Side-chain chemistry at a nanobody interface with a DUF6898 protein

The target was a DUF6898 domain-containing protein from Hyphomonadaceae. Its binding site comprised one face of a helix, a neighbouring strand and nearby loops.

Target sequence: MADRDSIYIEILPVGNALEIVAINSKTGREVRFVAPSSTPEDEIKRLARAKMDYVERKAAEAAKDKDDPPQDGRGGIIV

Starting nanobody (VHH) sequence: EVQLVESGGGLVQPGRSLTLSCAASGFTVSDYYMGWYRQAPGKQRELVAAIFGDTTLYADSVKGRFTISRDNAKNSIYLQMNSLRPEDTALYYCAAEEVDGTGRIYWGQGTQVTVSS

Computed backbone of the complex, before any changes:
Amino acid sequence: MADRDSIYIEILPVGNALEIVAINSKTGREVRFVAPSSTPEDEIKRLARAKMDYVERKAAEAAKDKDDPPQDGRGGIIV
Amino acid sequence: EVQLVESGGGLVQPGRSLTLSCAASGFTVSDYYMGWYRQAPGKQRELVAAIFGDTTLYADSVKGRFTISRDNAKNSIYLQMNSLRPEDTALYYCAAEEVDGTGRIYWGQGTQVTVSS
């Protein structure tokens, strides 16, 4: 937790559910998902992290297989 | 193409159990944020359970009674519904949300669950 990248999370009520937008502050990667309106914040954070980790891994795999550079800033020494 | 086929719905008495199944084709369920939604007559569709990776989520109204699960070998998800109540009566939908930030959701046609004496 403490040594993982920072994730900025916005929670937006939509109907009888929550729309979550999470952004990795280091990579700029954005993920979205819907959760029940009663979902505890800890579960929202855990799912946001899980989705972010999945998307970041897939982006890294795609970058190694593609000729094109990734759009998330990968491809150099950048913090 | 992408298809979601629900099954397992029916008419049951209160307090009984039912298992819903959702078979997916055209994509791999472990790559998607999968969920069960329900819509009762005159109400808005609500997310009752979702699964991604090792994380499961439940609406408060079903916690402790419903369990979502995933079988990657069968490319399917399930909803085990125990201690059913009349207020669980609804059309239940399987849904798959793309994880890559697009927010696209694919829907099945739904399977009816009716809990009545």

Residues are numbered sequentially along each chain, without an antibody numbering scheme. The target's helix presented Leu47, Ala50 and Tyr54 among the charged Glu43, Arg46 and Lys51. The strand contributed Glu30 through Ala35, and the loops included Asn16, Pro36, Ser38 and Thr39. The binder met this surface with its framework and its three variable loops, CDR1, CDR2 and CDR3.

Each variant was made from, and compared with, the current lead, initially the starting design. All structures and outcomes here were computed, and none was measured in an experiment.

1. In CDR2, the mutation was phenylalanine 52 to threonine. The phenyl ring had rested against Leu47, Ala50, Lys51 and Tyr54 of the target's helix. Predicted affinity fell, and the variant could not be placed reliably on the target. A short, partly polar side chain probably could not cover the nonpolar patch that the ring had spanned.

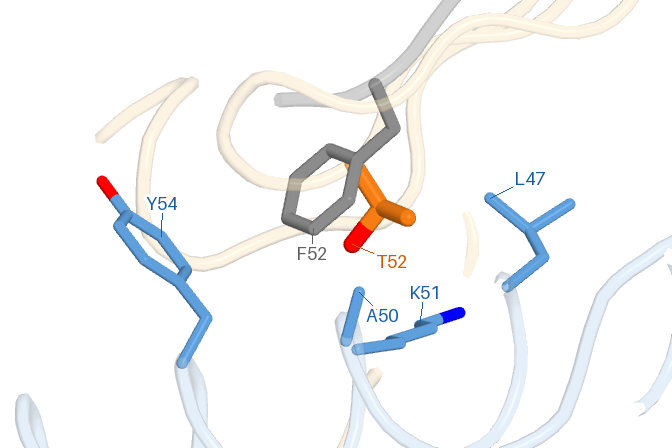
Phenylalanine 52 to threonine, with the old side chain in gray, the new one in orange, and target Leu47, Ala50, Lys51 and Tyr54 in blue. Throughout, dashed lines are the polar contacts of just the one model drawn; the text counts only contacts that most of the models share.

2. Changing valine 99 to lysine replaced a CDR3 side chain that lay against target Lys51 and Tyr54. The result was a predicted loss, with no dependable binding geometry. One plausible cause was the positive charge introduced beside the target's own lysine.

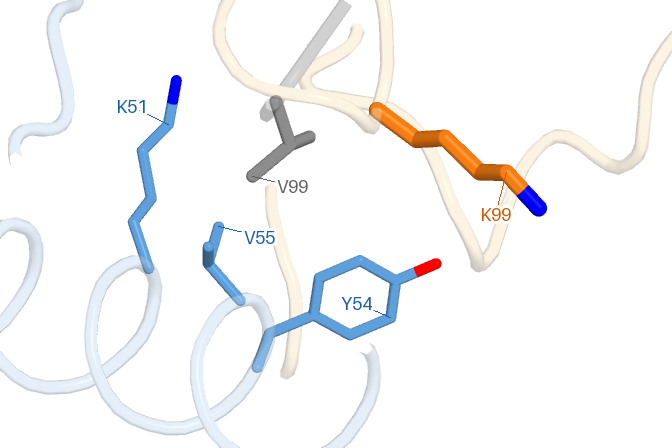
Valine 99 to lysine, with the variant laid onto the earlier design's pose beside target Lys51, Tyr54 and Val55.

3. The mutation valine 99 to phenylalanine put an aromatic ring at the same contact with target Lys51 and Tyr54. It was predicted to be tolerated, without displacing the current lead. The ring kept both partners. Hydrogen bonds appeared from binder Glu46 to target Asn16 and from binder Thr55 to target Arg46, while binder Phe52, Leu57 and Asp60 each lost some packing. These changes may have offset one another.

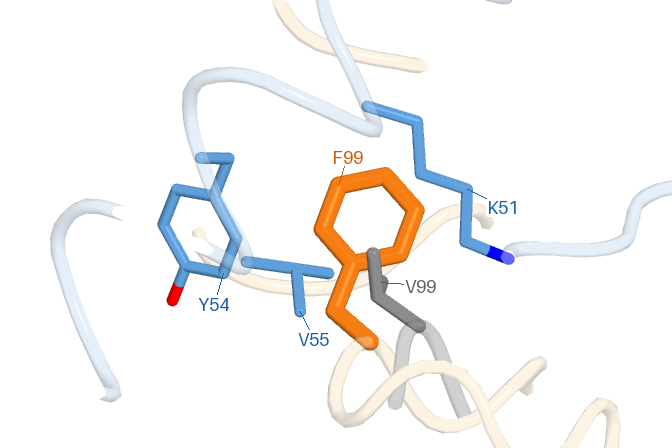
Valine 99 to phenylalanine, shown with target Lys51, Tyr54 and Val55.

4. Also in CDR3, glutamate 97 to valine altered a residue that only grazed target Arg32, Phe33 and Val34. This was predicted to be damaging, and the arrangement of the complex became uncertain. The glutamate's sparse contacts did not explain the loss, although its charge or its influence on the loop's shape may have mattered.

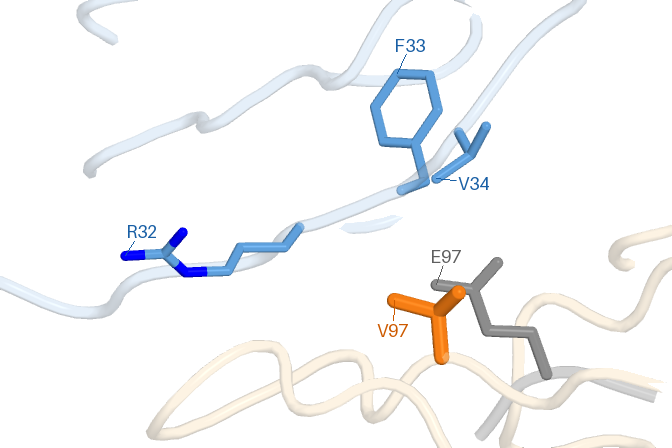
Glutamate 97 to valine, near target Arg32, Phe33 and Val34.

5. In CDR1, the mutation was tyrosine 33 to leucine. The tyrosine had touched target Phe33, Val34, Leu47 and Lys51, bridging strand and helix, and had hydrogen-bonded to the backbone of Val34. Predicted affinity fell, and no trustworthy model of the complex emerged. Leucine offered nonpolar surface but no side-chain hydrogen bond, which may have been the missing feature.

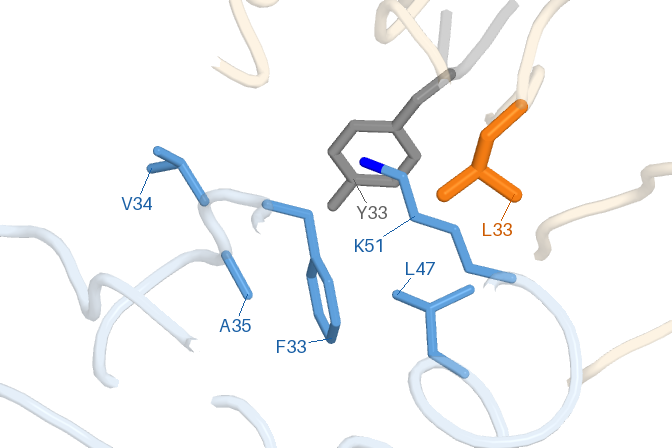
Tyrosine 33 to leucine, among target Phe33, Val34, Ala35, Leu47 and Lys51.

6. With phenylalanine 52 to glutamate, an acidic side chain replaced the ring lying on target Leu47, Ala50, Lys51 and Tyr54. The mutation was predicted to be harmful and left the binder's position unresolved. Any attraction to the target's lysine presumably failed to repay the lost packing and the cost of stripping water from a carboxylate.

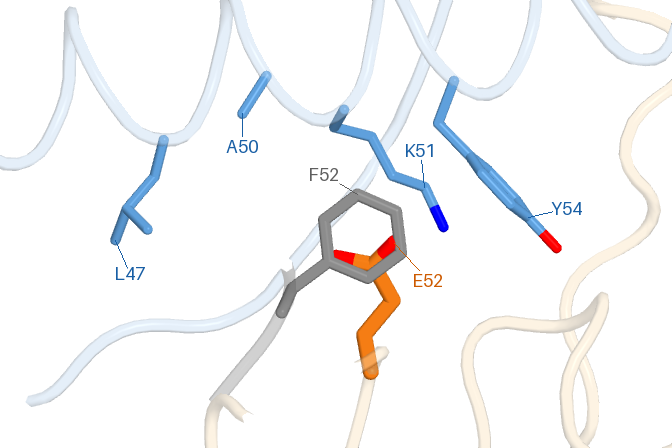
Phenylalanine 52 to glutamate, beside target Leu47, Ala50, Lys51 and Tyr54.

7. Mutating tyrosine 33 to phenylalanine removed only the hydroxyl from a residue that contacted target Phe33, Val34, Leu47 and Lys51. A predicted loss followed, without a reliable bound structure. Because the ring was retained, this comparison pointed to the hydroxyl, and probably its hydrogen bond to the backbone of target Val34, as important.

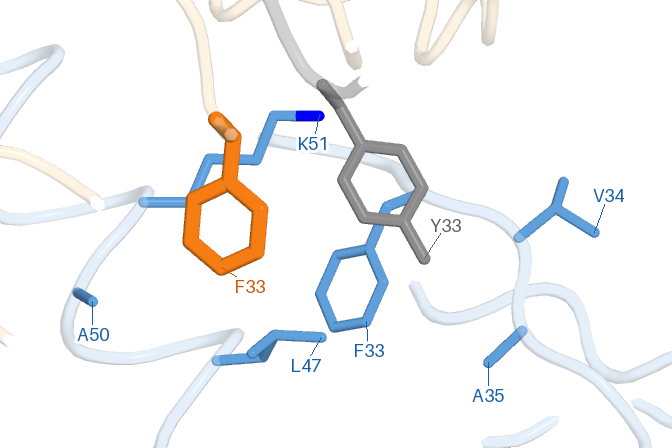
Tyrosine 33 to phenylalanine, with target Phe33, Val34, Ala35, Leu47, Ala50 and Lys51.

8. The CDR3 mutation threonine 102 to serine took a methyl group from a residue with no lasting target contact. It was predicted to be harmless, and the current lead stayed in place. Serine likewise found no stable partner, so the methyl group apparently contributed little to the interface.

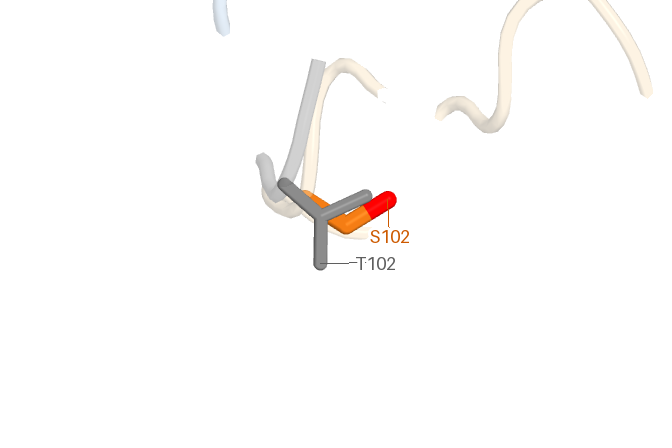
Threonine 102 to serine, with no target residue close enough to be drawn.

9. Changing tyrosine 33 to glutamine put a flexible amide in place of the ring that touched target Phe33, Val34, Leu47 and Lys51. Predicted affinity rose, and this variant became the current lead. Glutamine kept the hydrogen bond to the backbone of target Val34 and the packing against Lys51, and added a hydrogen bond to that lysine. Binder Glu97 also settled against target Val34. Taken with the leucine and phenylalanine variants, this suggested that hydrogen bonding mattered more here than nonpolar bulk.

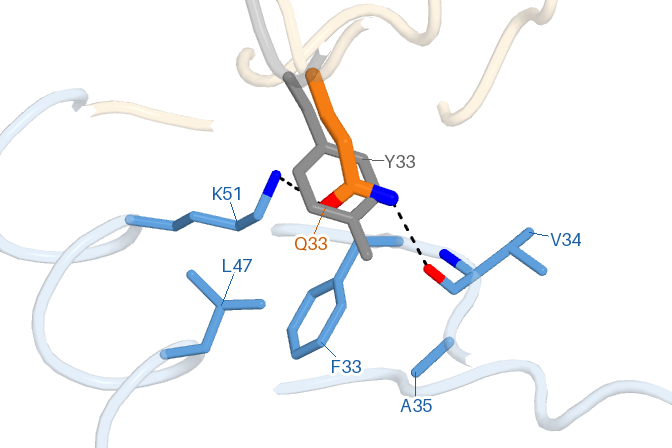
Tyrosine 33 to glutamine, among target Phe33, Val34, Ala35, Leu47 and Lys51.

10. In CDR2, threonine 55 to isoleucine changed a residue that leaned on target Leu47. The mutation was predicted to be advantageous and was carried forward with Gln33. Isoleucine retained that contact and also reached target Arg46, while a hydrogen bond involving backbone formed between binder Gln44 and target Asn16. The larger hydrocarbon side chain probably suited the leucine and the aliphatic stem of the arginine better than a hydroxyl had.

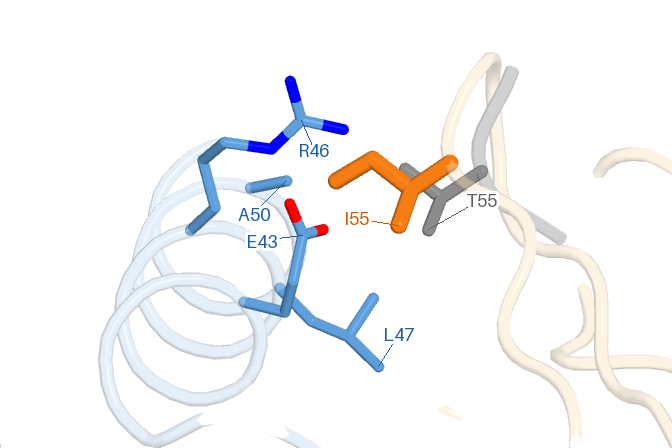
Threonine 55 to isoleucine, beside target Glu43, Arg46, Leu47 and Ala50.

11. The mutation glycine 101 to glutamate added a side chain at a CDR3 position that had only brushed target Glu30. It brought a large predicted gain and joined the current lead. Glu101 lay against target Glu30, made a backbone-to-backbone hydrogen bond with it, and formed a backbone hydrogen bond with target Arg32. Binder Asp100 also paired its backbone with that of Arg32, although binder Glu97 lost its packing on target Val34. Since two glutamates would ordinarily repel, the likelier explanation was that replacing flexible glycine helped the loop align with the target's strand.

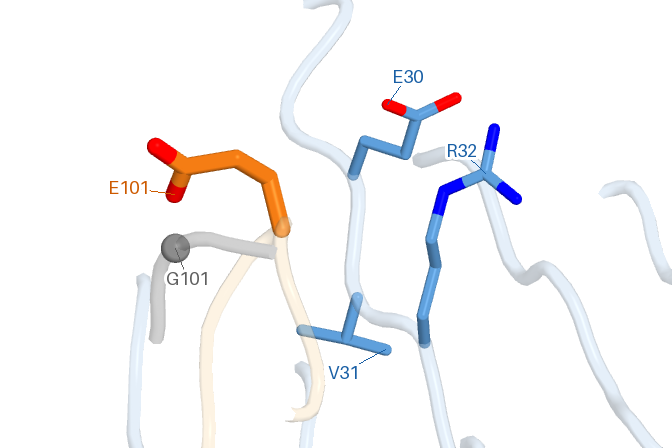
Glycine 101 to glutamate, alongside target Glu30, Val31 and Arg32.

12. Further along CDR3, isoleucine 105 to valine shortened a side chain in marginal contact with target Val34. Predicted affinity was essentially unchanged, and isoleucine was retained. Valine made no persistent contact, suggesting that the original one had been worth little.

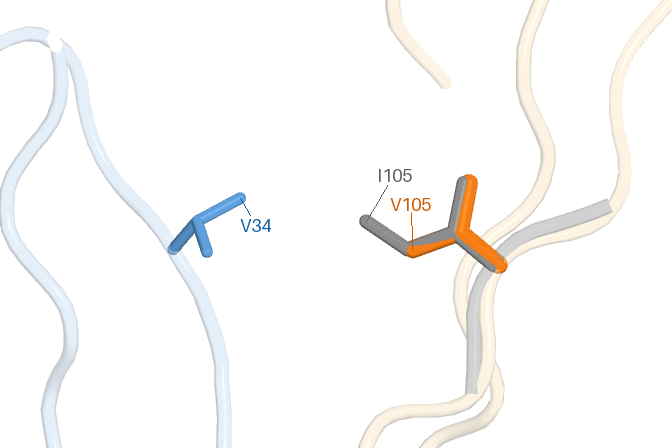
Isoleucine 105 to valine, near target Val34.

13. In CDR1, threonine 28 to serine affected a residue that had no regular partner on the target. The mutation was predicted to be tolerated but was not carried forward. Serine did not engage the target either, consistent with a position outside the interface.

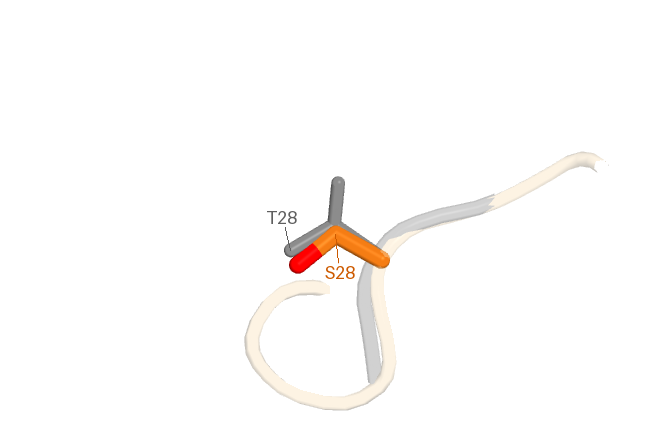
Threonine 28 to serine, with no target residue near enough to appear.

14. Changing glutamate 101 to aspartate shortened the acidic residue that engaged target Glu30 and Arg32. There was no clear predicted gain or loss, so glutamate stayed. Aspartate preserved the packing on Glu30 and the backbone hydrogen bond with Arg32, but lost the backbone pairing with Glu30. Neither that bond nor glutamate's full length therefore seemed essential.

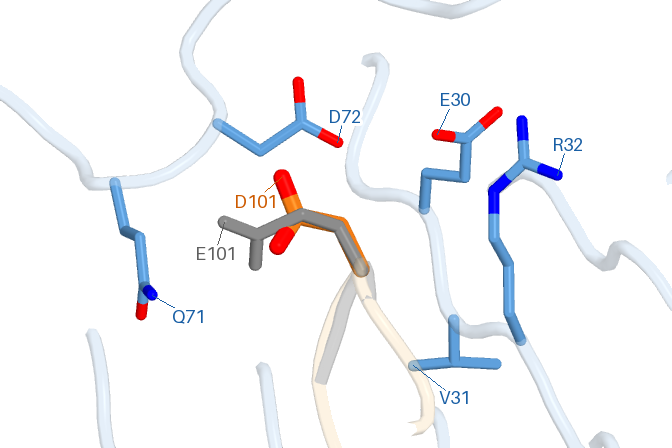
Glutamate 101 to aspartate, with target Glu30, Val31, Arg32, Gln71 and Asp72.

15. The mutation glutamine 33 to tyrosine restored the starting residue where the amide had hydrogen-bonded to target Val34 and Lys51. Predicted affinity held about level, and the current lead kept glutamine. Tyrosine maintained the bond to the Val34 backbone and again touched target Phe33, Val34, Leu47 and Lys51. The hydrogen bond to target Lys51 disappeared, as did a salt bridge between that lysine and binder Glu97. Glutamine's earlier advantage thus seemed to depend on context, perhaps counting for less once Ile55 and Glu101 were present.

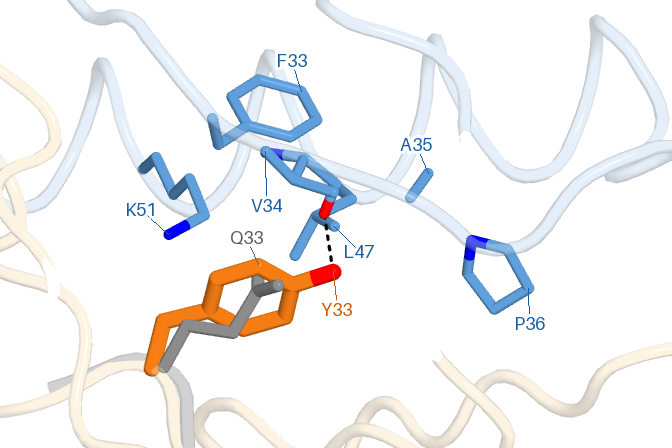
Glutamine 33 to tyrosine, among target Phe33, Val34, Ala35, Pro36, Leu47 and Lys51.

16. With valine 99 to proline, a cyclic residue replaced the side chain resting on target Lys51 and Tyr54. This was predicted to be harmful. Proline still touched Tyr54 but no longer lay against Lys51. The lost packing, possibly combined with proline's restriction of the CDR3 backbone, could account for the result.

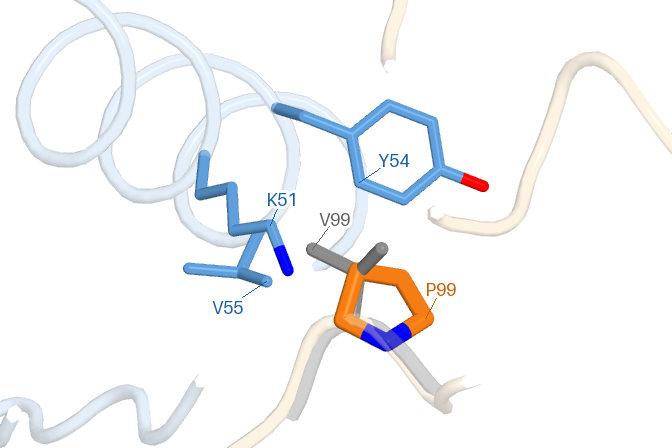
Valine 99 to proline, beside target Lys51, Tyr54 and Val55.

17. Mutating phenylalanine 52 to tryptophan enlarged the ring that covered target Leu47, Ala50, Lys51 and Tyr54. The change was predicted to be harmless, and phenylalanine was kept. Tryptophan retained all those partners except Leu47. Elsewhere, the backbone hydrogen bond with target Asn16 passed from binder Gln44 to the binder's own Leu47, and binder Leu57 gained contact with target Ala35. Packing was lost between binder Gln33 and target Lys51, and between binder Leu47 and target Val34. The interface apparently accommodated the larger ring by trading contacts.

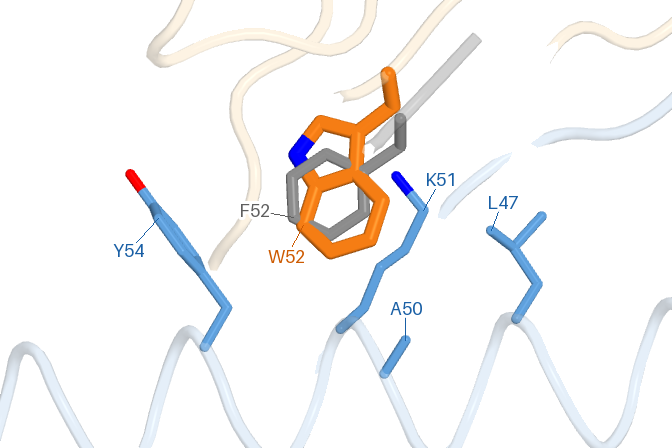
Phenylalanine 52 to tryptophan, against target Leu47, Ala50, Lys51 and Tyr54.

The best design overall was variant 11, which combined tyrosine 33 to glutamine, threonine 55 to isoleucine and glycine 101 to glutamate. It showed a large predicted gain over the start, and its interface was modelled with confidence.

Final nanobody sequence: EVQLVESGGGLVQPGRSLTLSCAASGFTVSDYQMGWYRQAPGKQRELVAAIFGDITLYADSVKGRFTISRDNAKNSIYLQMNSLRPEDTALYYCAAEEVDETGRIYWGQGTQVTVSS

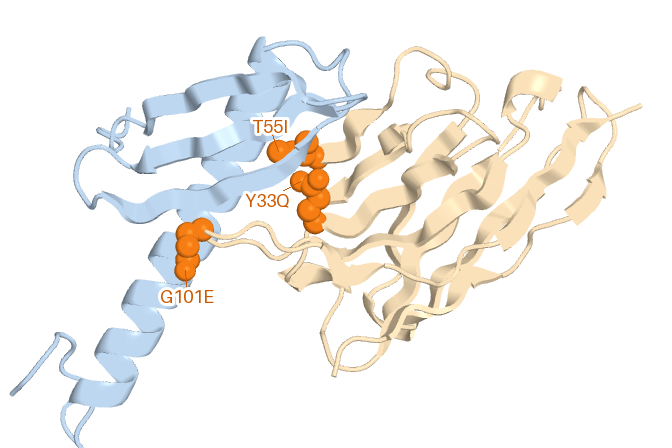
The whole final complex, with the target in pale blue, the binder in pale orange, and the side chains that differ from the start as orange spheres.

Against the target's helix, the predictions favored nonpolar binder side chains: phenylalanine or tryptophan at 52, isoleucine over threonine at 55, and valine or phenylalanine at 99. Along the strand they favored hydrogen bonding. Binder position 33 did best with glutamine or tyrosine, both able to bond to the backbone of target Val34. At 101, glutamate was much preferred to glycine, probably through backbone contacts around target Arg32, and aspartate served about as well.

Binder Glu97 was also worth keeping, and in the final model it touched target Phe33, bonded to the Val34 backbone and formed a salt bridge with Lys51. Other support came from positions that were never varied: binder Asp31 on target Tyr54, binder Gln44 and Glu46 on target Asn16, binder Leu47 and Leu57 around target Pro36, and binder Asp60 on target Ser38.

The predictions argued against a small polar or acidic residue at binder position 52, lysine or proline at 99, valine at 97, and side chains unable to hydrogen-bond at 33. Overall, they favored a binder that covered the helix with nonpolar groups while supplying hydrogen-bond partners to the backbone of the adjacent strand.